Reading a Minibinder Interface on HisH from Clostridioides difficile

What does a binder meet on this surface? The most distinctive residue of the site is a histidine in a loop, followed directly by a proline, a glutamate and a lysine. Around this polar, partly charged loop lie greasy strand residues on one side and a helix carrying leucines and a tyrosine on the other. The target is HisH, the glutamine amidotransferase subunit of imidazole glycerol phosphate synthase, which supplies ammonia for histidine biosynthesis. The binder is a minibinder of 74 residues. The structures here are computed, and every outcome rests on predicted interface scores, not on measured affinities.

Target sequence: MGWNNLKFNKQDPILKYIKEDEYVYFVHSYYAHSQNSEMIAYTEYEKNIPAIVRKDNVYGIQFHPEKSGETGLNILKAYKEVIEN
Starting binder sequence: MIVEVERFSENGKSIFTYELDDNGEIVNVISMEFDGIDDDDDDDELVLLTMDKDEAREIAKERGAKKKATIRIL

Modelled complex:
Amino acid sequence: MGWNNLKFNKQDPILKYIKEDEYVYFVHSYYAHSQNSEMIAYTEYEKNIPAIVRKDNVYGIQFHPEKSGETGLNILKAYKEVIEN
Amino acid sequence: MIVEVERFSENGKSIFTYELDDNGEIVNVISMEFDGIDDDDDDDELVLLTMDKDEAREIAKERGAKKKATIRIL
């Protein structure tokens, strides 16, 4: 639990309004690993921990965007565009 | 922006509806509902961005999640 920065693994519309190394408020790790093809973003905690993964139109995330300040809001704004297009 | 955050665990369920300002800060709790004990331990919590709670439930089952949070944009 705590603030840590996001690293990007692949391009995705959900990253439209943020930059690499912006901070979000992480909950604890959920799973050991996701497949690299699903991983959009990660954070470094001695190893790479998935932070954003996508399956179809559902994003799985390891942080609470509603508690992550401006960066979290920008992620939510990008997500809104995904579901409205 | 208004978002709904629904959390489930073995100990209970909560639904909070937040208003976020232009800085991403919560400025209003529009509603809150609790059933059971609010567990502030976020370990093993799967957080999903989705507009479809049934789809989120299926993904949580696939991933073996015992705790989940779903976030909907209202």
């Amino acid at each position: 639990m705590g603030w840590n920065n996001l690293k990007f693994n692949k391009q995705d519309p959900i990253l439209k309004y943020i930059k690499e190394d912006e901070y979000v408020y992480f909950v604890h790790s959920y799973y050991a690993h996701s497949q690299n093809s699903e991983m959009i973003a990660y954070t470094e905690y001695e190893k790479n921990i998935p932070a954003i993964v996508r399956k179809d139109n559902v994003y799985g995330i390891q942080f609470h965007p509603e508690k992550s300040g401006e960066t979290g809001l920008n992620i939510l704004k990008a997500y809104k565009e995904v579901i409205e297009n | 922006m208004i978002v709904e955050v629904e959390r489930f665990s073995e100990n209970g369920k909560s639904i909070f509806t937040y208003e976020l300002d232009d800085n991403g800060e919560i400025v209003n709790v529009i509603s809150m509902e609790f059933d059971g004990i609010d567990d502030d331990d976020d370990d093993d919590e799967l957080v999903l961005l989705t507009m479809d709670k049934d789809e989120a439930r299926e993904i949580a089952k696939e991933r073996g999640a015992k705790k989940k949070a779903t976030i909907r944009i209202l």

The histidine is the target's H64, and the glutamate is its E66. How does the starting binder sit against them? Its strand 4 runs beside a target strand, with backbone hydrogen bonds from V47 to the target's I61 and from L49 to the target's Y59. Its strands 1 and 2 lie near E66 and the helix residues L73, L76 and K77. Its helix 1 lies near the target's V58 and K55. This is the first parent sequence, and each variant is compared with the parent of its moment.

What happens with two changes, V to F at position 3 in strand 1 and L to Q at position 49 in strand 4?

Result: the variant scores far below the parent sequence, which stays. In the parent, V3 only grazes the target's E66 and L76, while L49 rests against Y59, I61 and Y79. The variant has no reliable predicted pose, so its new contacts cannot be read. Polar glutamine probably suits that greasy, aromatic surroundings poorly, though the two changes are not separated.

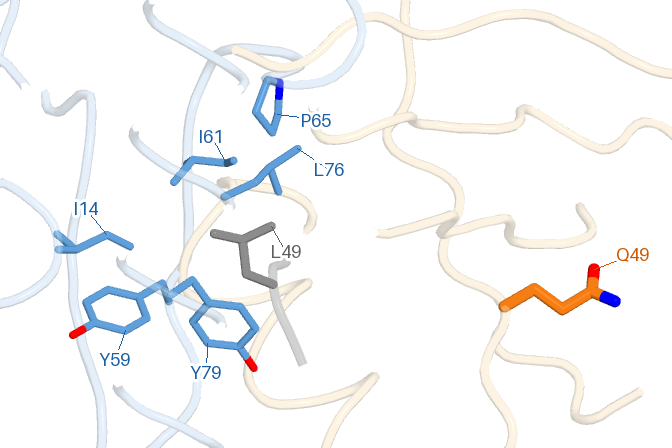
Close-up of L to Q at position 49, laid onto the earlier design's pose, with the old side chain gray, the new one orange and target residues including Y59, I61 and Y79 blue. These views use one predicted model apiece and draw its polar contacts as dashes; only those that persist from model to model count as bonds in the text.

Now take four changes: D to V at position 21, G to A at 24 and D to E at 44, all in loops, with M to A at 51, also in a loop. How does the set fare?

Result: it is strongly disfavored by the calculation, and the parent sequence stays. M51 lies against the target's I83, while the other three make only light contact, D21 with L73, G24 around E70, and D44 with S29 and Y30. The prediction gives no dependable pose. Alanine is much shorter than methionine and may not reach I83, but the set cannot show which change matters.

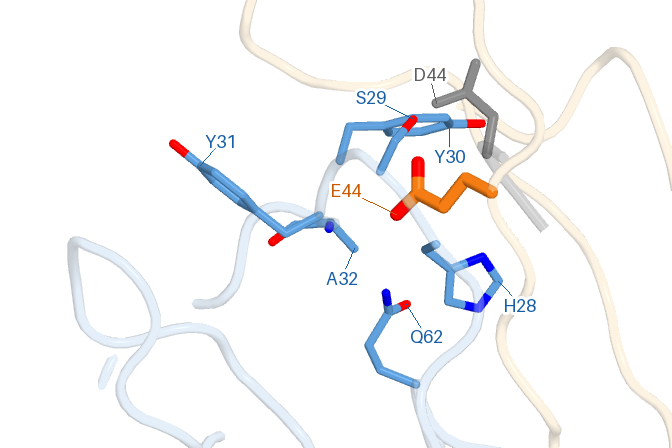
Close-up of D to E at position 44, near target residues S29, Y30 and Q62.

What if L becomes Y at position 20 in strand 2, and I becomes G at position 59 in helix 1?

Result: far below the parent sequence, which is kept. L20 sits against the target's E66 and I59 against its V58, and the variant's placement is too uncertain to show what replaces them. Glycine has no side chain to offer V58, which may contribute; the share due to Y20 is unknown.

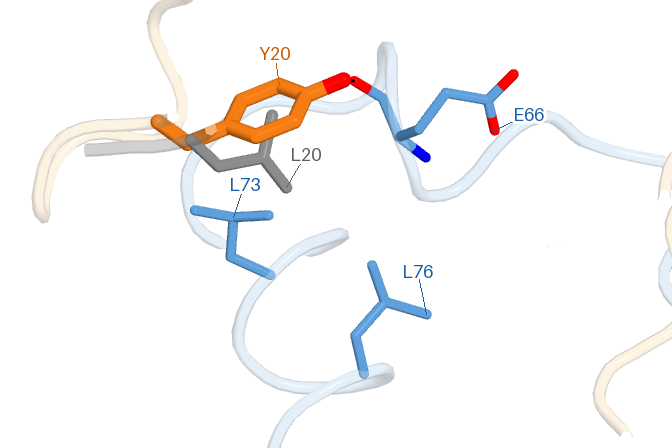
Close-up of L to Y at position 20, near target residues E66, L73 and L76.

Consider V to I at position 3 in strand 1, E to M at 45 in a loop, E to S at 55 in helix 1 and I to K at 71 in strand 5. Does the combination help?

Result: the calculation disfavors it by a large margin, and nothing is carried forward. In the parent, E45 hydrogen-bonds to the target's H64, E55 touches V58 with its charge close to that of D56, and I71 rests on P65. No trustworthy pose emerges for the variant. Lysine puts a charge where a greasy side chain met P65, a possible cause among four changes.

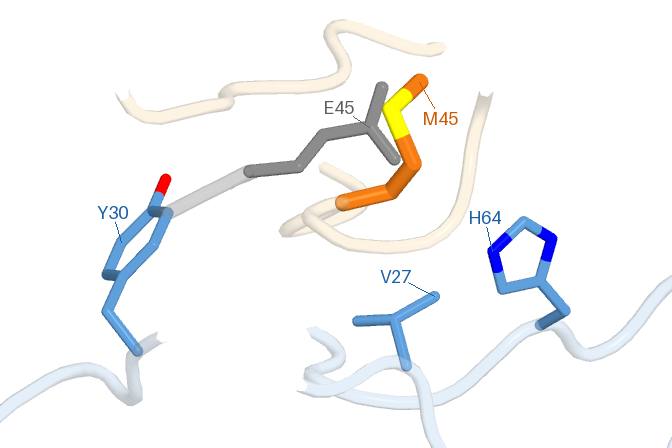
Close-up of E to M at position 45, near target residues V27, Y30 and H64.

Can H replace L at position 20 in strand 2, with D to E at position 43 in a loop?

Result: the variant scores below the parent sequence, which stays. This time the contacts are readable. H20 gains a hydrogen bond to the backbone of the target's E66 and touches L73 as well. E43 sits loosely near V27 and S29, where D43 was near H28. Elsewhere, L48 loses V58 and I73 loses Y79, while L46 gains G60 and L49 gains L76. These mixed exchanges do not clearly explain the drop, though histidine is less greasy than leucine.

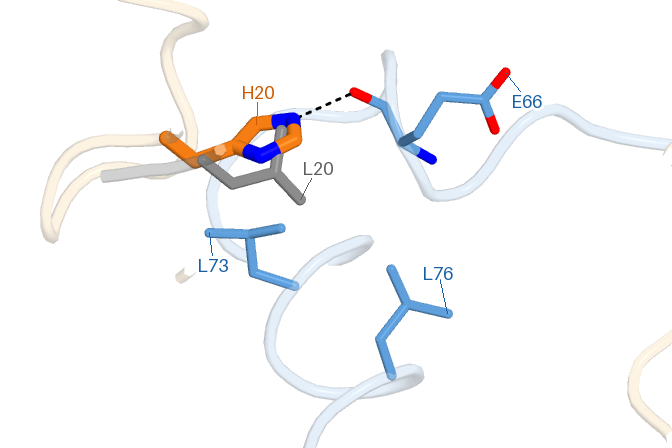
Close-up of L to H at position 20, near target residues E66, L73 and L76.

Next come Y to R at position 18 in strand 2, D to L at 22, N to W at 23 and D to T at 43, the last three in loops. What does the calculation make of them?

Result: it places the variant far below the parent sequence, which is retained. Y18 touches the target's E66, D22 skims L73, D43 skims H28, and N23 pairs backbone to backbone with E70. An arginine near E66 might look attractive on charge alone, yet the set yields no convincing pose. Tryptophan's bulk may disturb the close backbone pairing at position 23, but the changes are not isolated.

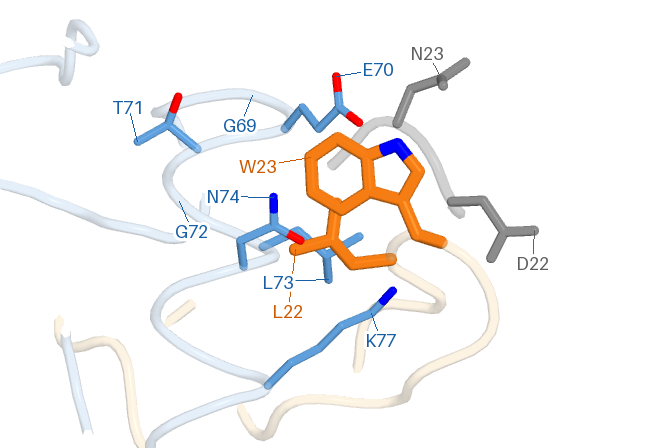
Close-up of N to W at position 23 and D to L at position 22, laid onto the earlier design's pose, near target residues E70, L73 and K77.

Would larger side chains serve at two places, M to W at position 1 in strand 1 and T to L at position 50 in a loop?

Result: the variant is heavily disfavored, and the parent sequence remains. M1 lies against the target's L73, L76 and K77. T50 touches V58, and its backbone hydrogen-bonds to Y79. The variant's pose cannot be relied on, so what becomes of these contacts is unknown. The added bulk may not fit, at one position or both.

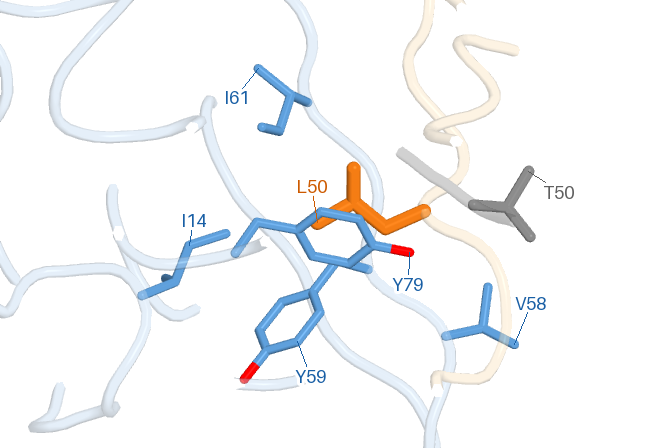
Close-up of T to L at position 50, near target residues V58, Y59 and Y79.

What does a single change do, V to Y at position 5 in strand 1?

Result: the score falls far below that of the parent sequence, which stays. With only one change, the drop belongs to it. V5 rests against the target's E66, and after the change no clear pose is predicted. Tyrosine is much larger than valine, so a lack of room is a reasonable inference.

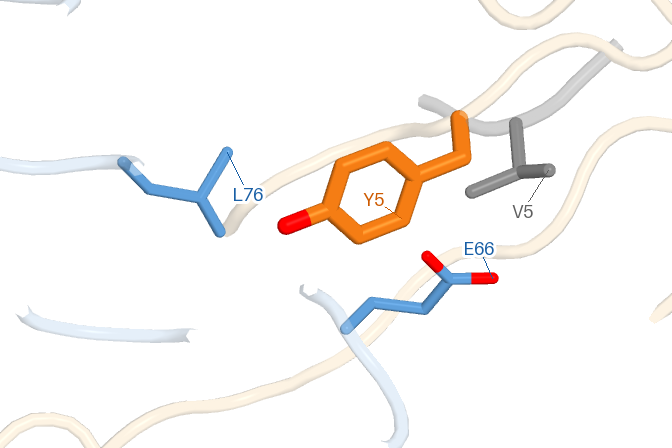
Close-up of V to Y at position 5, laid onto the earlier design's pose, near target residues E66 and L76.

How about V to I at position 47 in strand 4, together with K to F at position 68 in strand 5?

Result: the variant scores above the parent sequence and becomes the new parent, carrying both changes. I47 keeps the backbone pairing with the target's I61 and the contacts with I61 and H64, and adds F63. Position 68 has no steady target contact before or after. The slightly larger greasy side chain at 47 is a likely contributor, though F68 is not ruled out.

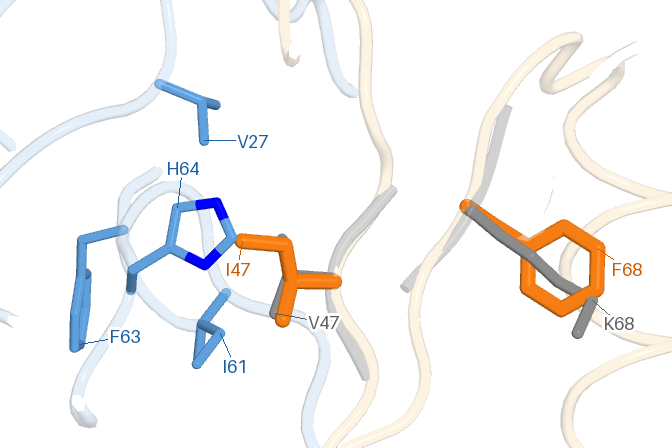
Close-up of V to I at position 47 and K to F at position 68, near target residues V27, I61, F63 and H64.

From this parent, try M to L at position 1 and V to A at 5, both in strand 1, E to R at 62 in helix 1 and I to K at 73 in strand 5. What follows?

Result: a score far below the parent sequence, which is kept. M1 touches the target's L73, L76 and K77, V5 touches E66, E62 forms a salt bridge with K55, and I73 rests on L76, Y79 and K80. The variant's pose is unresolved. Two of the changes bring positive charge towards the target's lysines K55 and K80, where repulsion is likely, but no single change can be blamed.

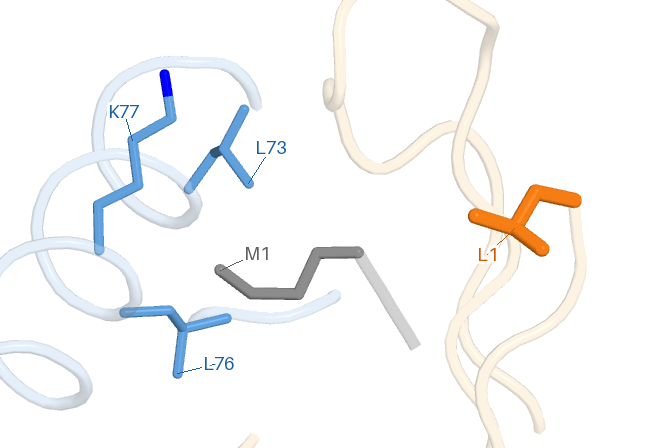
Close-up of M to L at position 1, laid onto the earlier design's pose, near target residues L73, L76 and K77.

What is the effect of D to N at position 43 in a loop with R to L at position 63 in helix 1?

Result: the pair is disfavored by the calculation, and the parent sequence stays. R63 gives up its salt bridge with the target's E38, and L63 touches S34 instead. N43 sits more loosely near H28 and V27. D42 gains a salt bridge with K67 and contact with H64, and E62 gains a hydrogen bond to S34, while L48 loses V58. Losing the charge partner of E38 is a plausible reason, not an isolated one.

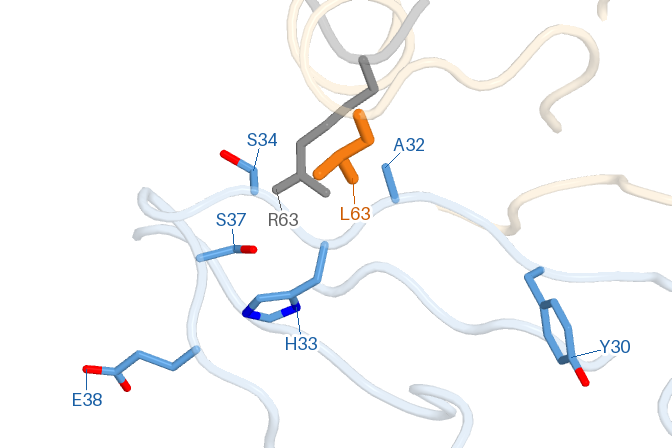
Close-up of R to L at position 63, near target residues S34, S37 and E38.

Now M to Q at position 51, in the loop after strand 4, on its own. Where does it land?

Result: above the parent sequence, so Q51 is carried forward. It keeps the contact with the target's I83, and its backbone now hydrogen-bonds to Y79. Glutamine is long enough to stay against I83 while being more polar, which may suit this edge of the site.

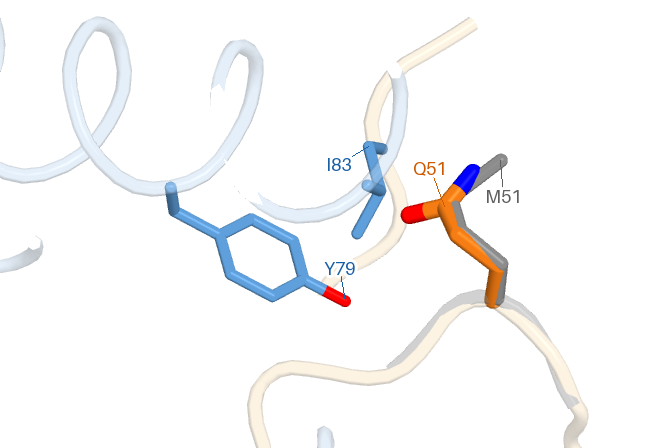
Close-up of M to Q at position 51, near target residues Y79 and I83.

Do E to A at position 55 in helix 1 and A to V at position 65 in a loop alter the score?

Result: hardly; the variant is level with the parent sequence, which stays. Position 55 has only light contact with the target's V58 before and after, and position 65 has no steady contact in either case. L49 trades I61 for L76. Side chains that contribute little contact can probably change at little cost.

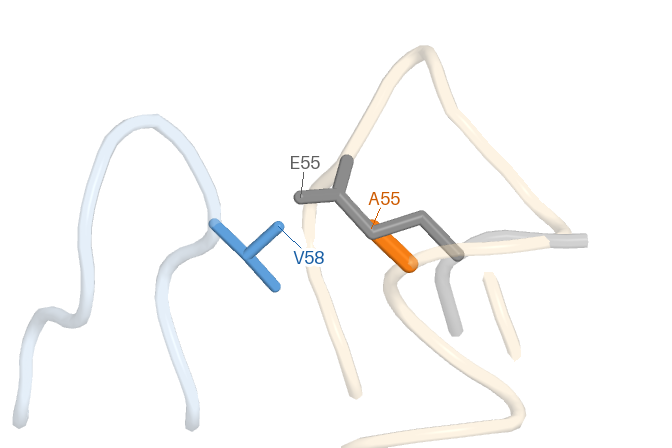
Close-up of E to A at position 55, near target residue V58.

What of V to I at position 3 in strand 1, D to M at 44 in a loop, and I to L at 47 and L to Q at 49 in strand 4?

Result: this variant lands far below the parent sequence, and none of it is kept. The pose is readable but shifted. I3 still grazes the target's E66 and L76, while M44 loses its light touch on S29. L47 holds I61 but loses V27, F63 and H64. Q49 keeps its backbone pairing with Y59, yet its contact with the Y59 side is lost. V5 also leaves E66, and D42 and D43 lose H64 and H28. Glutamine's polarity among greasy neighbors is again a candidate, alongside the other changes.

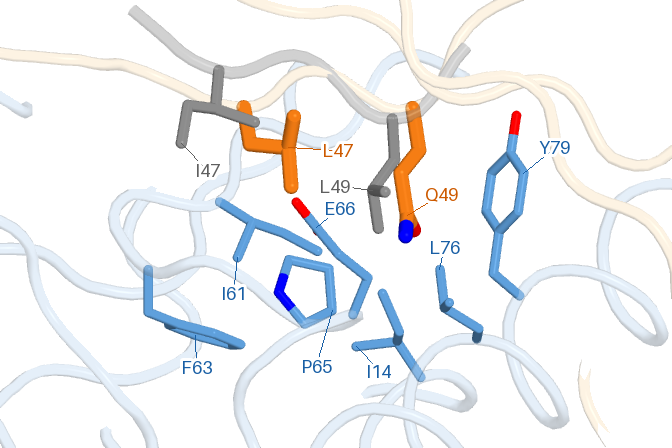
Close-up of L to Q at position 49 and I to L at position 47, near target residues I61, F63, L76 and Y79.

Take F to K at position 16 in strand 2, and D to E at 39, E to V at 45 and T to S at 50 in loops. How do they score together?

Result: above the parent sequence, and all four changes are carried forward. Positions 16 and 39 have no steady target contact. V45 now rests against the target's S29, and its backbone hydrogen-bonds to Q62, where E45 only skimmed Q62 and H64. S50 keeps T50's contact with V58 and backbone bond to Y79. D42 exchanges a hydrogen bond to H64 for a salt bridge with K67, and Q51 gains a further hydrogen bond to Y79. An uncharged side chain may settle more easily at 45, but the credit is shared.

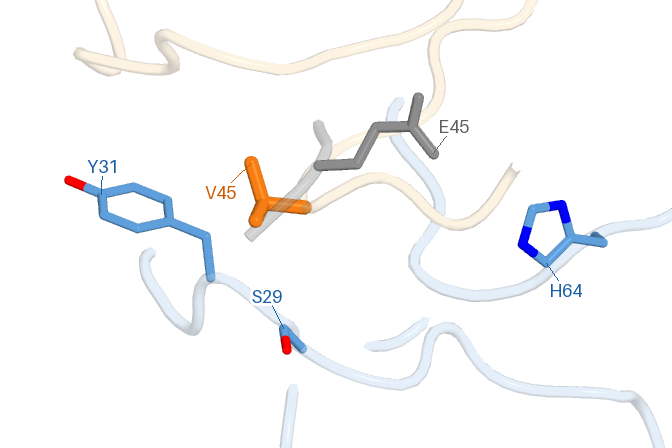
Close-up of E to V at position 45, near target residues S29, Y31 and H64.

Does D to S at position 44, in the same loop region, matter by itself?

Result: barely at all; the score matches that of the parent sequence, which stays. D44 lightly touches the target's V27, S29 and H64, and S44 retains the first two. A65 gains contact with Y31, and E55 is no longer close to the like-charged D56. So light a contact probably carries little weight.

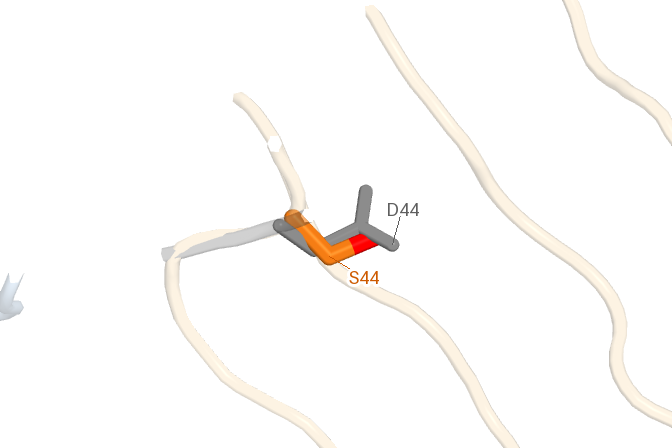
Close-up of D to S at position 44, with no target residue close enough to be drawn.

What comes of M to E at position 1 in strand 1, D to H at 21 and E to Y at 25 in loops, and L to D at 49 in strand 4?

Result: the set is very strongly disfavored, and the parent sequence holds. M1 rests on the target's L73, L76 and K77, D21 and E25 brush L73 and G69, and L49 lies among Y59, I61 and Y79. The variant has no pose worth interpreting. Aspartate would bring a charge into L49's greasy surroundings, a likely but not isolated cause.

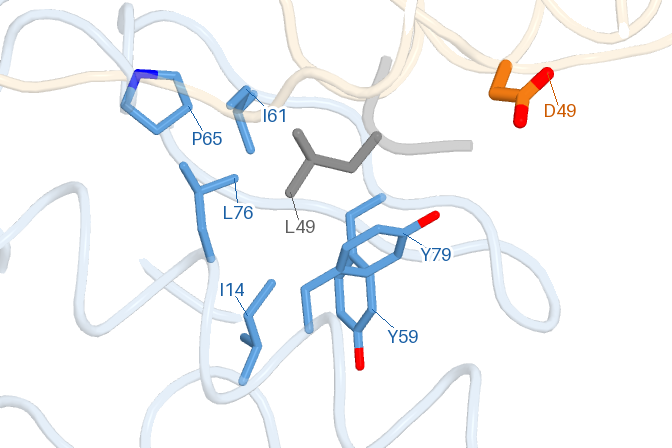
Close-up of L to D at position 49, laid onto the earlier design's pose, near target residues Y59, I61, L76 and Y79.

And S to G at position 50, alone in its loop?

Result: it scores below the parent sequence, which is kept. G50 retains the backbone hydrogen bond to the target's Y79 but loses V58. D44 gains S29 and Y30, while V45 loses its backbone bond to Q62 and I47 loses V27 and H64. Glycine has no side chain to place against V58, and its flexibility may also loosen the loop.

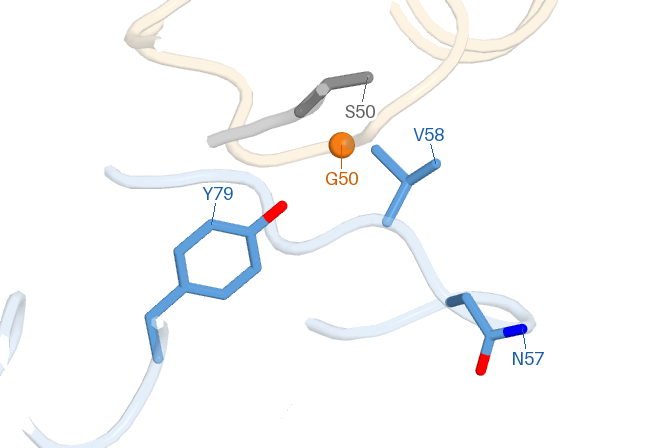
Close-up of S to G at position 50, near target residues N57, V58 and Y79.

Which sequence stands at the end? It is the parent carrying F16K, D39E, E45V, V47I, T50S, M51Q and K68F, and it scores far above the starting design.

Final binder sequence: MIVEVERFSENGKSIKTYELDDNGEIVNVISMEFDGIDEDDDDDVLILLSQDKDEAREIAKERGAKKFATIRIL

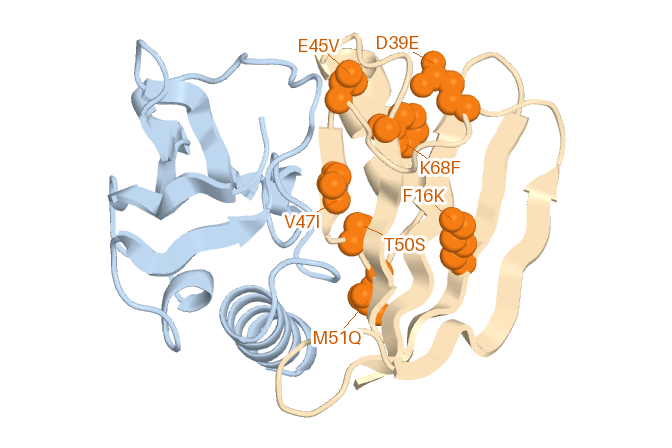
The whole final complex, with the target pale blue, the binder pale orange and the side chains that differ from the start shown as orange spheres.

What, then, does this target want from a binder? The predictions favor a greasy strand 4 paired with the target's Y59 and I61. Leucine at 49 looks central: every variant with glutamine or aspartate there scores far below its parent, though always with other changes present. Isoleucine at 47 is favored in company with F68. At 50, a small side chain that still reaches V58 seems best: serine is carried forward within a set, glycine alone scores lower, and leucine appears only in a disfavored pair. At 51, glutamine is favored on its own, reaching both I83 and Y79.

Near E66 and the helix, the predictions favor keeping M1, V5 and L20. Tyrosine at 5 is clearly disfavored by itself; the evidence at 1 and 20 comes only from combinations. I59, I71 and I73 offer greasy contact to V58, P65 and the Y79 region, and their replacements by glycine or lysine also occur only in disfavored sets. E62 suits K55 by charge. R63 is best kept, with some doubt, since its final contact is a backbone hydrogen bond to Y31, not the earlier salt bridge with E38. Positions 44 and 55 appear tolerant of the small replacements serine and alanine. What to avoid, as the predictions have it, is charge or polarity among Y59, I61 and Y79, bulk at position 5, and positive charge facing the target's lysines.